Fitting a nanobody to a Streptomyces NUDIX protein

A surface that mixes charged side chains, aromatic rings and exposed strand backbone asks several things of a binder at once. It must cover the greasy parts, accommodate the charges and replace the hydrogen bonds that water supplies. That is the problem posed by this site on a NUDIX domain-containing protein from Streptomyces, and the binder is a 126-residue nanobody. All structures and binding effects here are predicted by computation, and none has been measured.

Target sequence: MRAPGHPLTAALLLRDTAGRVLLLHPRDRTYWQLPGGLVEANESPRAAARREAREETGLDIEPGPLHVVEWVPARTAGRRGRLAFVFTAPTLTAGQIAGIRLQPEEIDAYQLVPPSRAHVLLHPRIAARLRRGPYYREAPFPERTHS

Starting nanobody: QVQLQESGGGLVMTGGSLRLSCAVSGRTSGILSIAWFRQAPGKEREFVSGMNWASGRTYSADSVKDRFTISRDKTKNTVYLQMNSLKPEDTAVYYCAAGDGFTRNSDRVEGLMDYWGQGTQVTVSS

This is the structural model for those sequences.
Amino acid sequence: MRAPGHPLTAALLLRDTAGRVLLLHPRDRTYWQLPGGLVEANESPRAAARREAREETGLDIEPGPLHVVEWVPARTAGRRGRLAFVFTAPTLTAGQIAGIRLQPEEIDAYQLVPPSRAHVLLHPRIAARLRRGPYYREAPFPERTHS
Amino acid sequence: QVQLQESGGGLVMTGGSLRLSCAVSGRTSGILSIAWFRQAPGKEREFVSGMNWASGRTYSADSVKDRFTISRDKTKNTVYLQMNSLKPEDTAVYYCAAGDGFTRNSDRVEGLMDYWGQGTQVTVSS
């Protein structure tokens, strides 16, 4: 019997020289997202972040140091909790920005926005990951308090 | 922060040509896209043609893609809309707009525009 597995996600925090964050808009979604996605079988989170950014934007970016890894508890019974990785990256050049080519089946827009706007455009859980802090964090339990 | 000023509108006969200009000034380093829109009386504003500011790649609405061309003079921070084979249905106020995002989806372009010019009238007579 194999050990229980947990899903992993990996994303890149891409910035331009003004410190603006690259966000992607997935088709059929309300929130913007960082470049990234699910880690595949036998793939490291670092490799997944690189692969997803290339697929979604056409940019081949070697991920830099880890920004955060967050444990996200399951929100419903029978679902699995997961780990979400966010890596830093070298500052995007003007040439790299000019070369962005979206994957049209999945991503329909991109934006470079100041961090304050990124916090509004991203889902609140993802936006929380942008803050600096300890590398390992745990998202709050799913039980809702009002407010 | 970013200011846009259209010019070049006017009266032209069916089949004629016209070139609109959009002068871009202010803090242009944050712009990722520029687009032309138009609004005819009693109709909603619609996307006409757009440009990725960083790459120079362009897109146009299907209704005009064979007749209208968007271009840029990099030295003057000016964007143009060359309109050929004009038809009466092209009569509208034309607006230049700019924003910090880019999309190829014509239905979403307007939502990415943060700055707007005041518009220039184009009238195509029979």
């Amino acid at each position: 019997m194999r050990a229980p597995g947990h899903p992993l996600t990996a994303a890149l925090l891409l910035r331009d020289t003004a410190g603006r964050v690259l966000l992607l808009h997935p088709r059929d979604r309300t929130y913007w997202q960082l470049p990234g996605g699910l880690v595949e079988a036998n793939e490291s989170p670092r490799a997944a972040a690189r692969r997803e950014a290339r697929e979604e934007t056409g940019l081949d970016i070697e991920p830099g140091p880890l920004h955060v890894v967050e444990w996200v508890p399951a929100r419903t019974a029978g679902r699995r909790g997961r780990l979400a990785f966010v890596f830093t990256a070298p500052t995007l050049t003007a040439g790299q920005i000019a070369g962005i080519r979206l994957q049209p089946e999945e991503i329909d827009a991109y934006q470079l926005v100041p961090p304050s706007r990124a916090h509004v455009l991203l889902h609140p859980r993802i936006a929380a990951r942008l803050r600096r802090g300890p590398y390992y964090r745990e998202a709050p339990f799913p039980e809702r308090t009002h407010s | 922060q970013v200011q846009l000023q259209e010019s070049g509108g006017g009266l032209v006969m069916t089949g004629g040509s016209l070139r609109l200009s959009c002068a871009v000034s202010g803090r242009t380093s944050g712009i990722l896209s520029i687009a032309w829109f138009r609004q005819a009386p009693g109709k909603e504003r619609e996307f006409v043609s757009g440009m990725n500011w960083a790459s120079g790649r362009t897109y146009s609405a299907d209704s005009v893609k064979d007749r209208f061309t968007i271009s840029r003079d990099k030295t003057k921070n000016t964007v143009y809309l060359q309109m050929n084979s004009l038809k009466p249905e092209d009569t509208a106020v034309y607006y230049c707009a700019a924003g910090d995002g880019f999309t190829r989806n014509s239905d979403r372009v307007e939502g990415l525009m943060d700055y707007w010019g005041q518009g220039t009238q184009v009238t195509v007579s029979s």

Numbering runs sequentially along each chain and follows no antibody scheme. Of the nanobody's binding loops, CDR1 meets target Arg20 and Tyr110 through Leu112, CDR2 lies by target Ile97, Ala98 and Arg101, and CDR3 follows the target strand from Asp108 to Leu112. Each step changes the best design so far, the incumbent, and is compared with it.

R57N versus the incumbent is a predicted tie. In CDR2, binder Arg57 rests against target Arg101, putting like charges close together, whereas Asn hardly reaches it. Relief from repulsion may offset the lost packing. Arg57 stays.

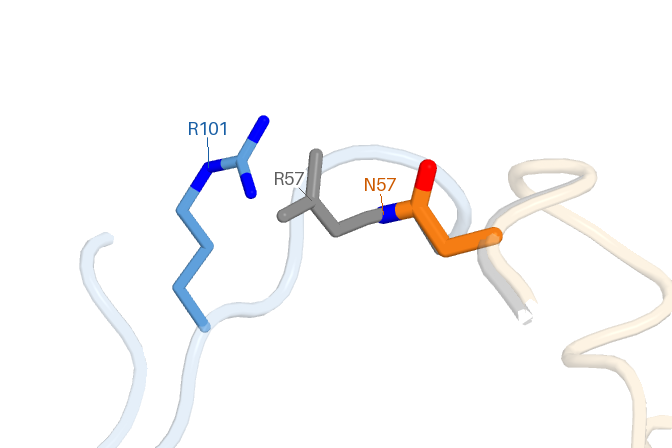
R57N beside target Arg101, with the old side chain in gray, the new one in orange and target residues in blue. Only one of the repeated predictions is pictured each time, with dashes for its possible hydrogen bonds; the text goes by what most predictions agree on, which may be fewer bonds.

Swap in L32K and the nanobody ends up a far weaker predicted binder. Its CDR1 Leu32 nestles against target Tyr110, Gln111 and Leu112, but the Lys variant cannot be placed reliably on the target. Burying a charge in this largely nonpolar contact is the likely cost. Leu32 stays.

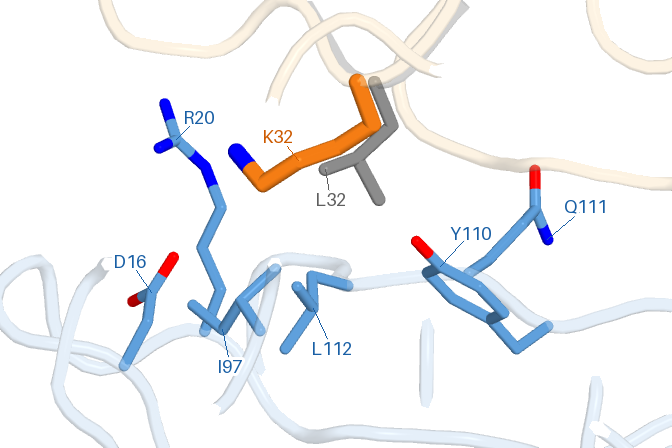
L32K among target Arg20, Tyr110, Gln111 and Leu112.

L112F, applied to the binder's CDR3, yields a looser predicted complex. Binder Leu112 leans on target Trp32, and Phe touches target Ala109 as well. Elsewhere, binder Asp100 gains a hydrogen bond to target Gln111, while binder Gly30 loses its backbone bond to target Arg20. The larger ring may shift how the nanobody sits. The change is dropped.

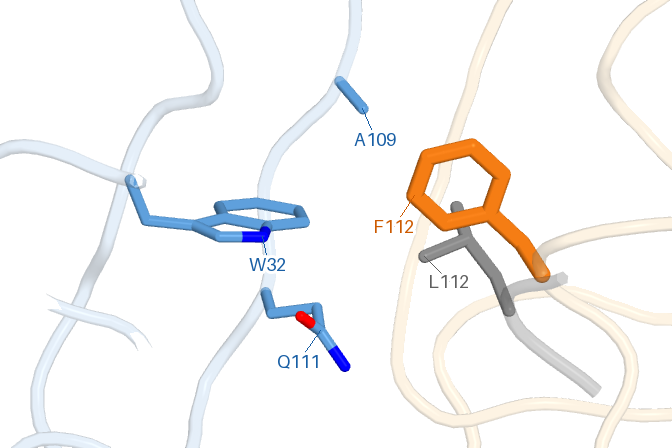
L112F with target Trp32, Ala109 and Gln111.

The CDR3 change D100S is predicted to strengthen binding. Binder Asp100 contacts target Gln111, forms a salt bridge with target Arg117 and pairs backbone to backbone with target Leu112. Ser retains only the pairing, but adds a side-chain hydrogen bond to that same backbone. Binder Asn105 also gains a bond to target Asp108, while binder Leu32 loses touch with target Gln111. A small hydroxyl plausibly suits the strand edge better than a carboxylate, which is costly to strip of water. This variant becomes the incumbent.

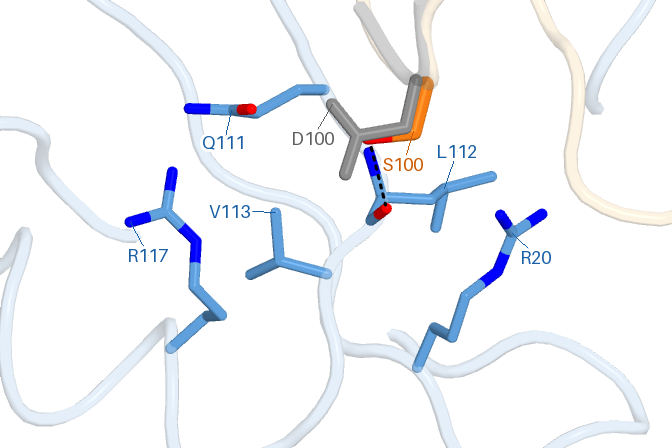
D100S near target Gln111, Leu112 and Arg117.

With S100E versus the incumbent, the predicted advantage goes to the incumbent. Glu restores the salt bridge to target Arg117 but gives up the bonds to target Leu112. Binder Leu32 regains target Gln111, while the bonds from binder Gly30 to target Arg20 and from binder Asn105 to target Asp108 disappear. Bonding to the strand appears to matter more here than pairing charges, and Ser100 stays.

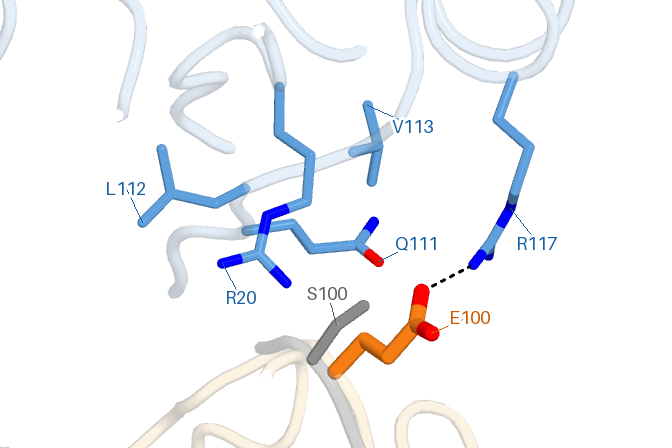
S100E near target Gln111, Leu112 and Arg117.

Swap in A54G and the nanobody is expected to bind more strongly. In CDR2, Ala54 sits against target Ile97 and Ala98, whereas Gly only grazes Ala98. Binder Ser55 also loses its packing on that alanine, and binder Arg57 loses a bond to the backbone of target Ile100. These losses do not explain the gain, though glycine might let the loop relax. Gly54 is carried forward.

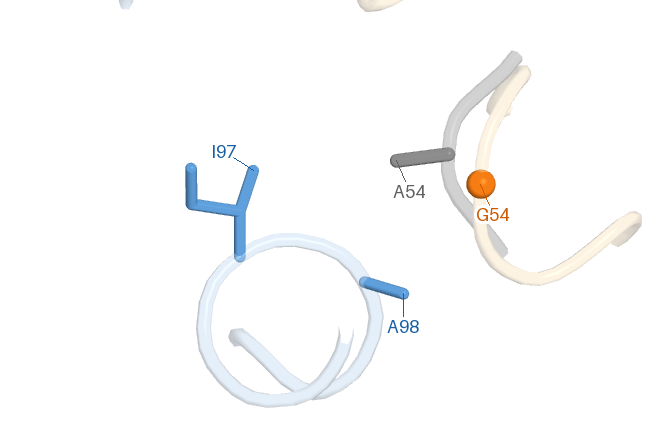
A54G beside target Ile97 and Ala98.

T103G, applied to this binder, yields much looser predicted binding. Thr103 in CDR3 hydrogen-bonds to the backbone of target Asp108 and packs against target Ala109, and Gly scarcely meets either. Binder Asn105 loses its bond to Asp108 too, and new contacts from binder Arg57, Arg104 and Arg108 do not compensate. Threonine probably anchors the loop by offering a hydroxyl and a methyl together, and it stays.

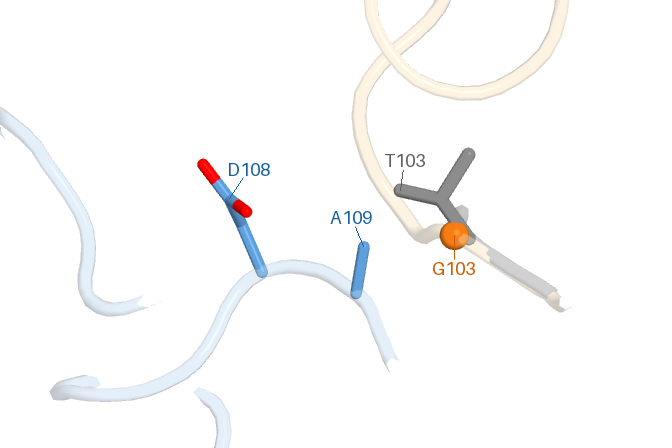
T103G beside target Asp108 and Ala109.

The combined change S55W+S100A+N105S+R108K greatly weakens predicted binding. In CDR2, Trp55 gains a hydrogen bond to the backbone of target Ala98. In CDR3, Ala100 keeps the backbone pairing with target Leu112 but lacks the hydroxyl bond, Ser105 no longer bonds to target Asp108, and Lys108 keeps the salt bridge to that aspartate but loses arginine's contact with target His25. Small losses may add up, but no single change can be blamed. None is kept.

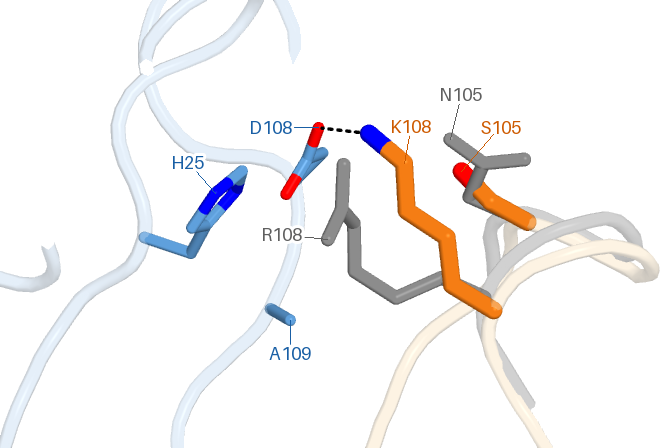
R108K and N105S with target His25, Asp108 and Ala109.

S55N versus the incumbent comes out level in predicted binding. Binder Ser55 only brushes target Ala98, while Asn packs against it and bonds to its backbone. The new bond may merely replace one to water. Ser55 stays.

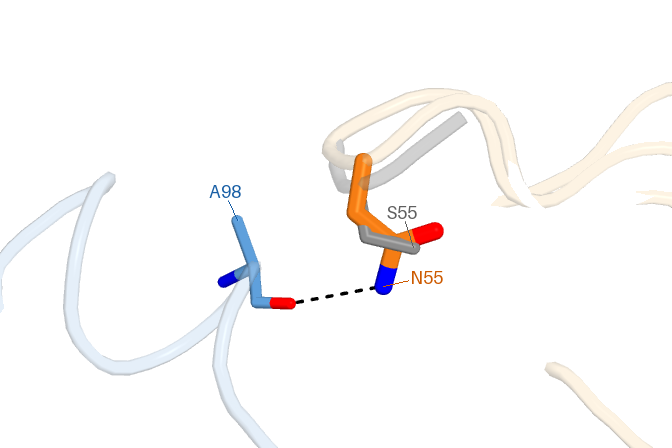
S55N beside target Ala98.

Swap in L32K+G101L+F102Y+N105Q and the modelled binder ends up far weaker. In the incumbent, Leu32 and Phe102 both lie against target Tyr110, Gly101 skims the target strand and Asn105 bonds to target Asp108. The variant has no dependable placement from which to read contacts. L32K was already damaging alone and could suffice, but this step cannot separate the changes. All are dropped.

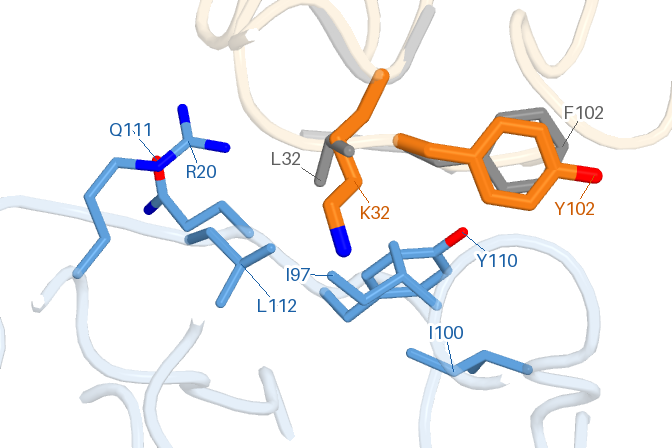
F102Y and L32K laid onto the incumbent's pose, near target Arg20, Tyr110, Gln111 and Leu112.

G101L, applied alone, yields a far looser binder in the prediction. Gly101 in CDR3 makes only glancing contact with target Tyr110 and Gln111, yet with Leu no convincing bound arrangement emerges. Its neighbours on both sides pair with the target's backbone, so this position may lack room for a large side chain or need glycine's unusual backbone angles. Gly101 stays.

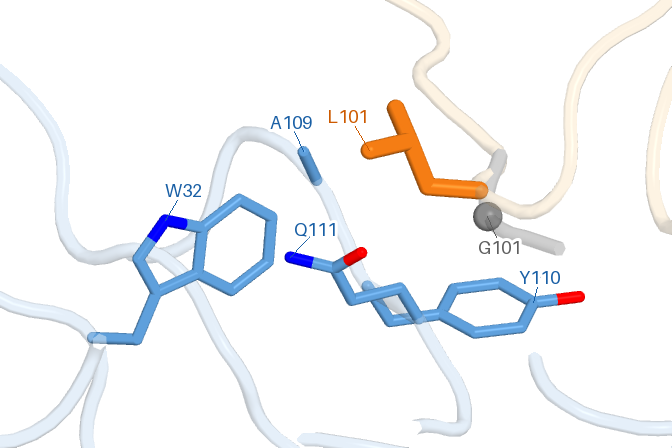
G101L among target Trp32, Ala109, Tyr110 and Gln111.

The CDR3 change L112G sharply weakens computed binding. It removes the binder side chain that covers target Trp32, and the docking becomes uncertain. Since Phe also lost ground, the position seems to need a hydrophobic group of about leucine's size and shape. The incumbent stands.

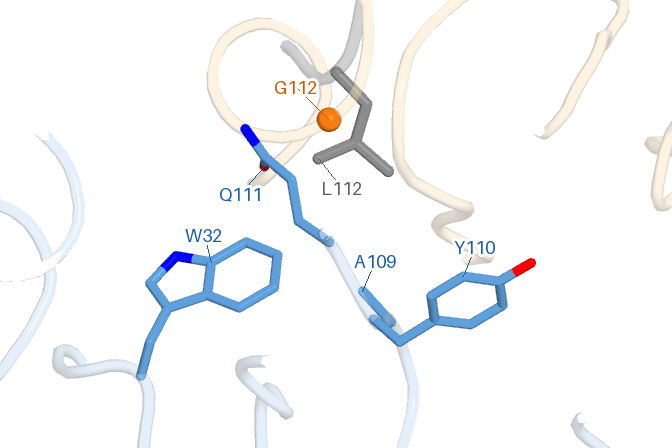
L112G with target Trp32, Ala109, Tyr110 and Gln111.

With G30L+F102Y+N105E+S106E versus the incumbent, the predicted advantage goes to the variant. In CDR1, Leu30 keeps the backbone bond to target Arg20 and adds packing against it. In CDR3, Tyr102 preserves phenylalanine's packing and backbone pairing with target Tyr110. Binder Glu105 trades the hydrogen bond to target Asp108 for a salt bridge with target Arg27, and binder position 106 makes no lasting contact as Ser or Glu. The added packing and charge pair are plausible contributors, but the credit belongs to the set, which is carried forward whole.

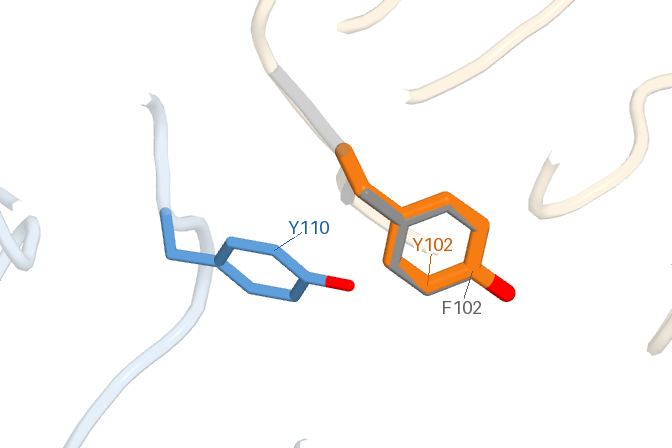
F102Y beside target Tyr110.

Swap in L30I and the nanobody is predicted to bind much like the incumbent. Both residues lie against target Arg20 and bond to it through their backbone, suggesting that branching matters little here. Leu30 stays.

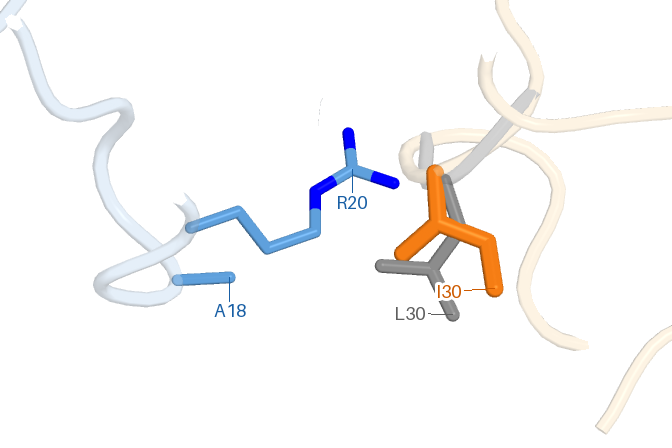
L30I near target Ala18 and Arg20.

L32I, applied to this binder, yields about equivalent predicted binding. Ile covers target Tyr110 and Leu112 as Leu does. Set beside the Lys result, this suggests that nonpolar character counts for more than exact shape. Leu32 stays.

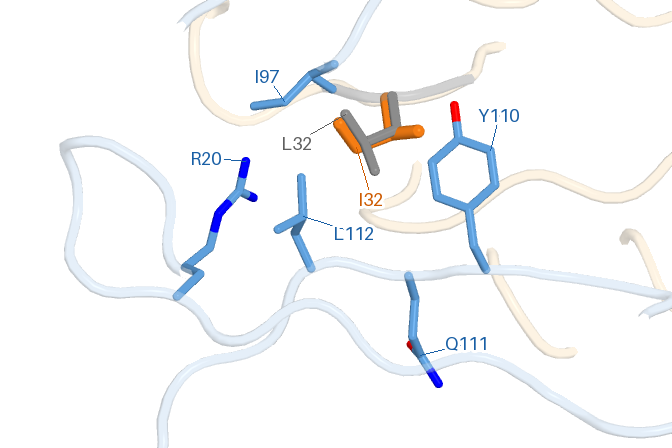
L32I among target Arg20, Ile97, Tyr110, Gln111 and Leu112.

The best design overall carries G30L+A54G+D100S+F102Y+N105E+S106E. Its interface is modelled with confidence, and it is predicted to bind far better than the starting nanobody.

Final sequence: QVQLQESGGGLVMTGGSLRLSCAVSGRTSLILSIAWFRQAPGKEREFVSGMNWGSGRTYSADSVKDRFTISRDKTKNTVYLQMNSLKPEDTAVYYCAAGSGYTREEDRVEGLMDYWGQGTQVTVSS

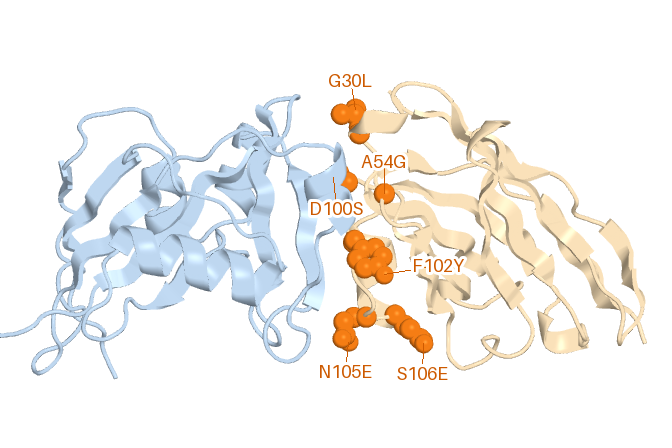
The final complex, with the target in pale blue, the binder in pale orange and side chains that differ from the start as orange spheres.

The predictions favor a binder whose CDR3 lies closely along the target strand from Asp108 to Leu112. On the binder, that means a small hydroxyl at 100, glycine at 101, an aromatic ring at 102 and threonine at 103. Aliphatic side chains support this core, with binder Leu112 on target Trp32 and Leu or Ile at binder 32 on target Tyr110 and Leu112. Binder Asn52 bonds to target Tyr110 and binder Arg108 pairs with target Asp108, though neither is tested alone. Leu or Ile at binder 30 against target Arg20, and binder Glu105 facing target Arg27, belong to a favored combination. In CDR2, glycine is preferred to alanine at 54, while Asn at 55 or 57 makes little difference.

In the binder, the predictions argue against lysine at 32, an acid at 100, bulk at 101, glycine at 103 or 112, and phenylalanine at 112. An extra contact or salt bridge appears to be a poor bargain when it disturbs the backbone hydrogen bonds or the nonpolar fit.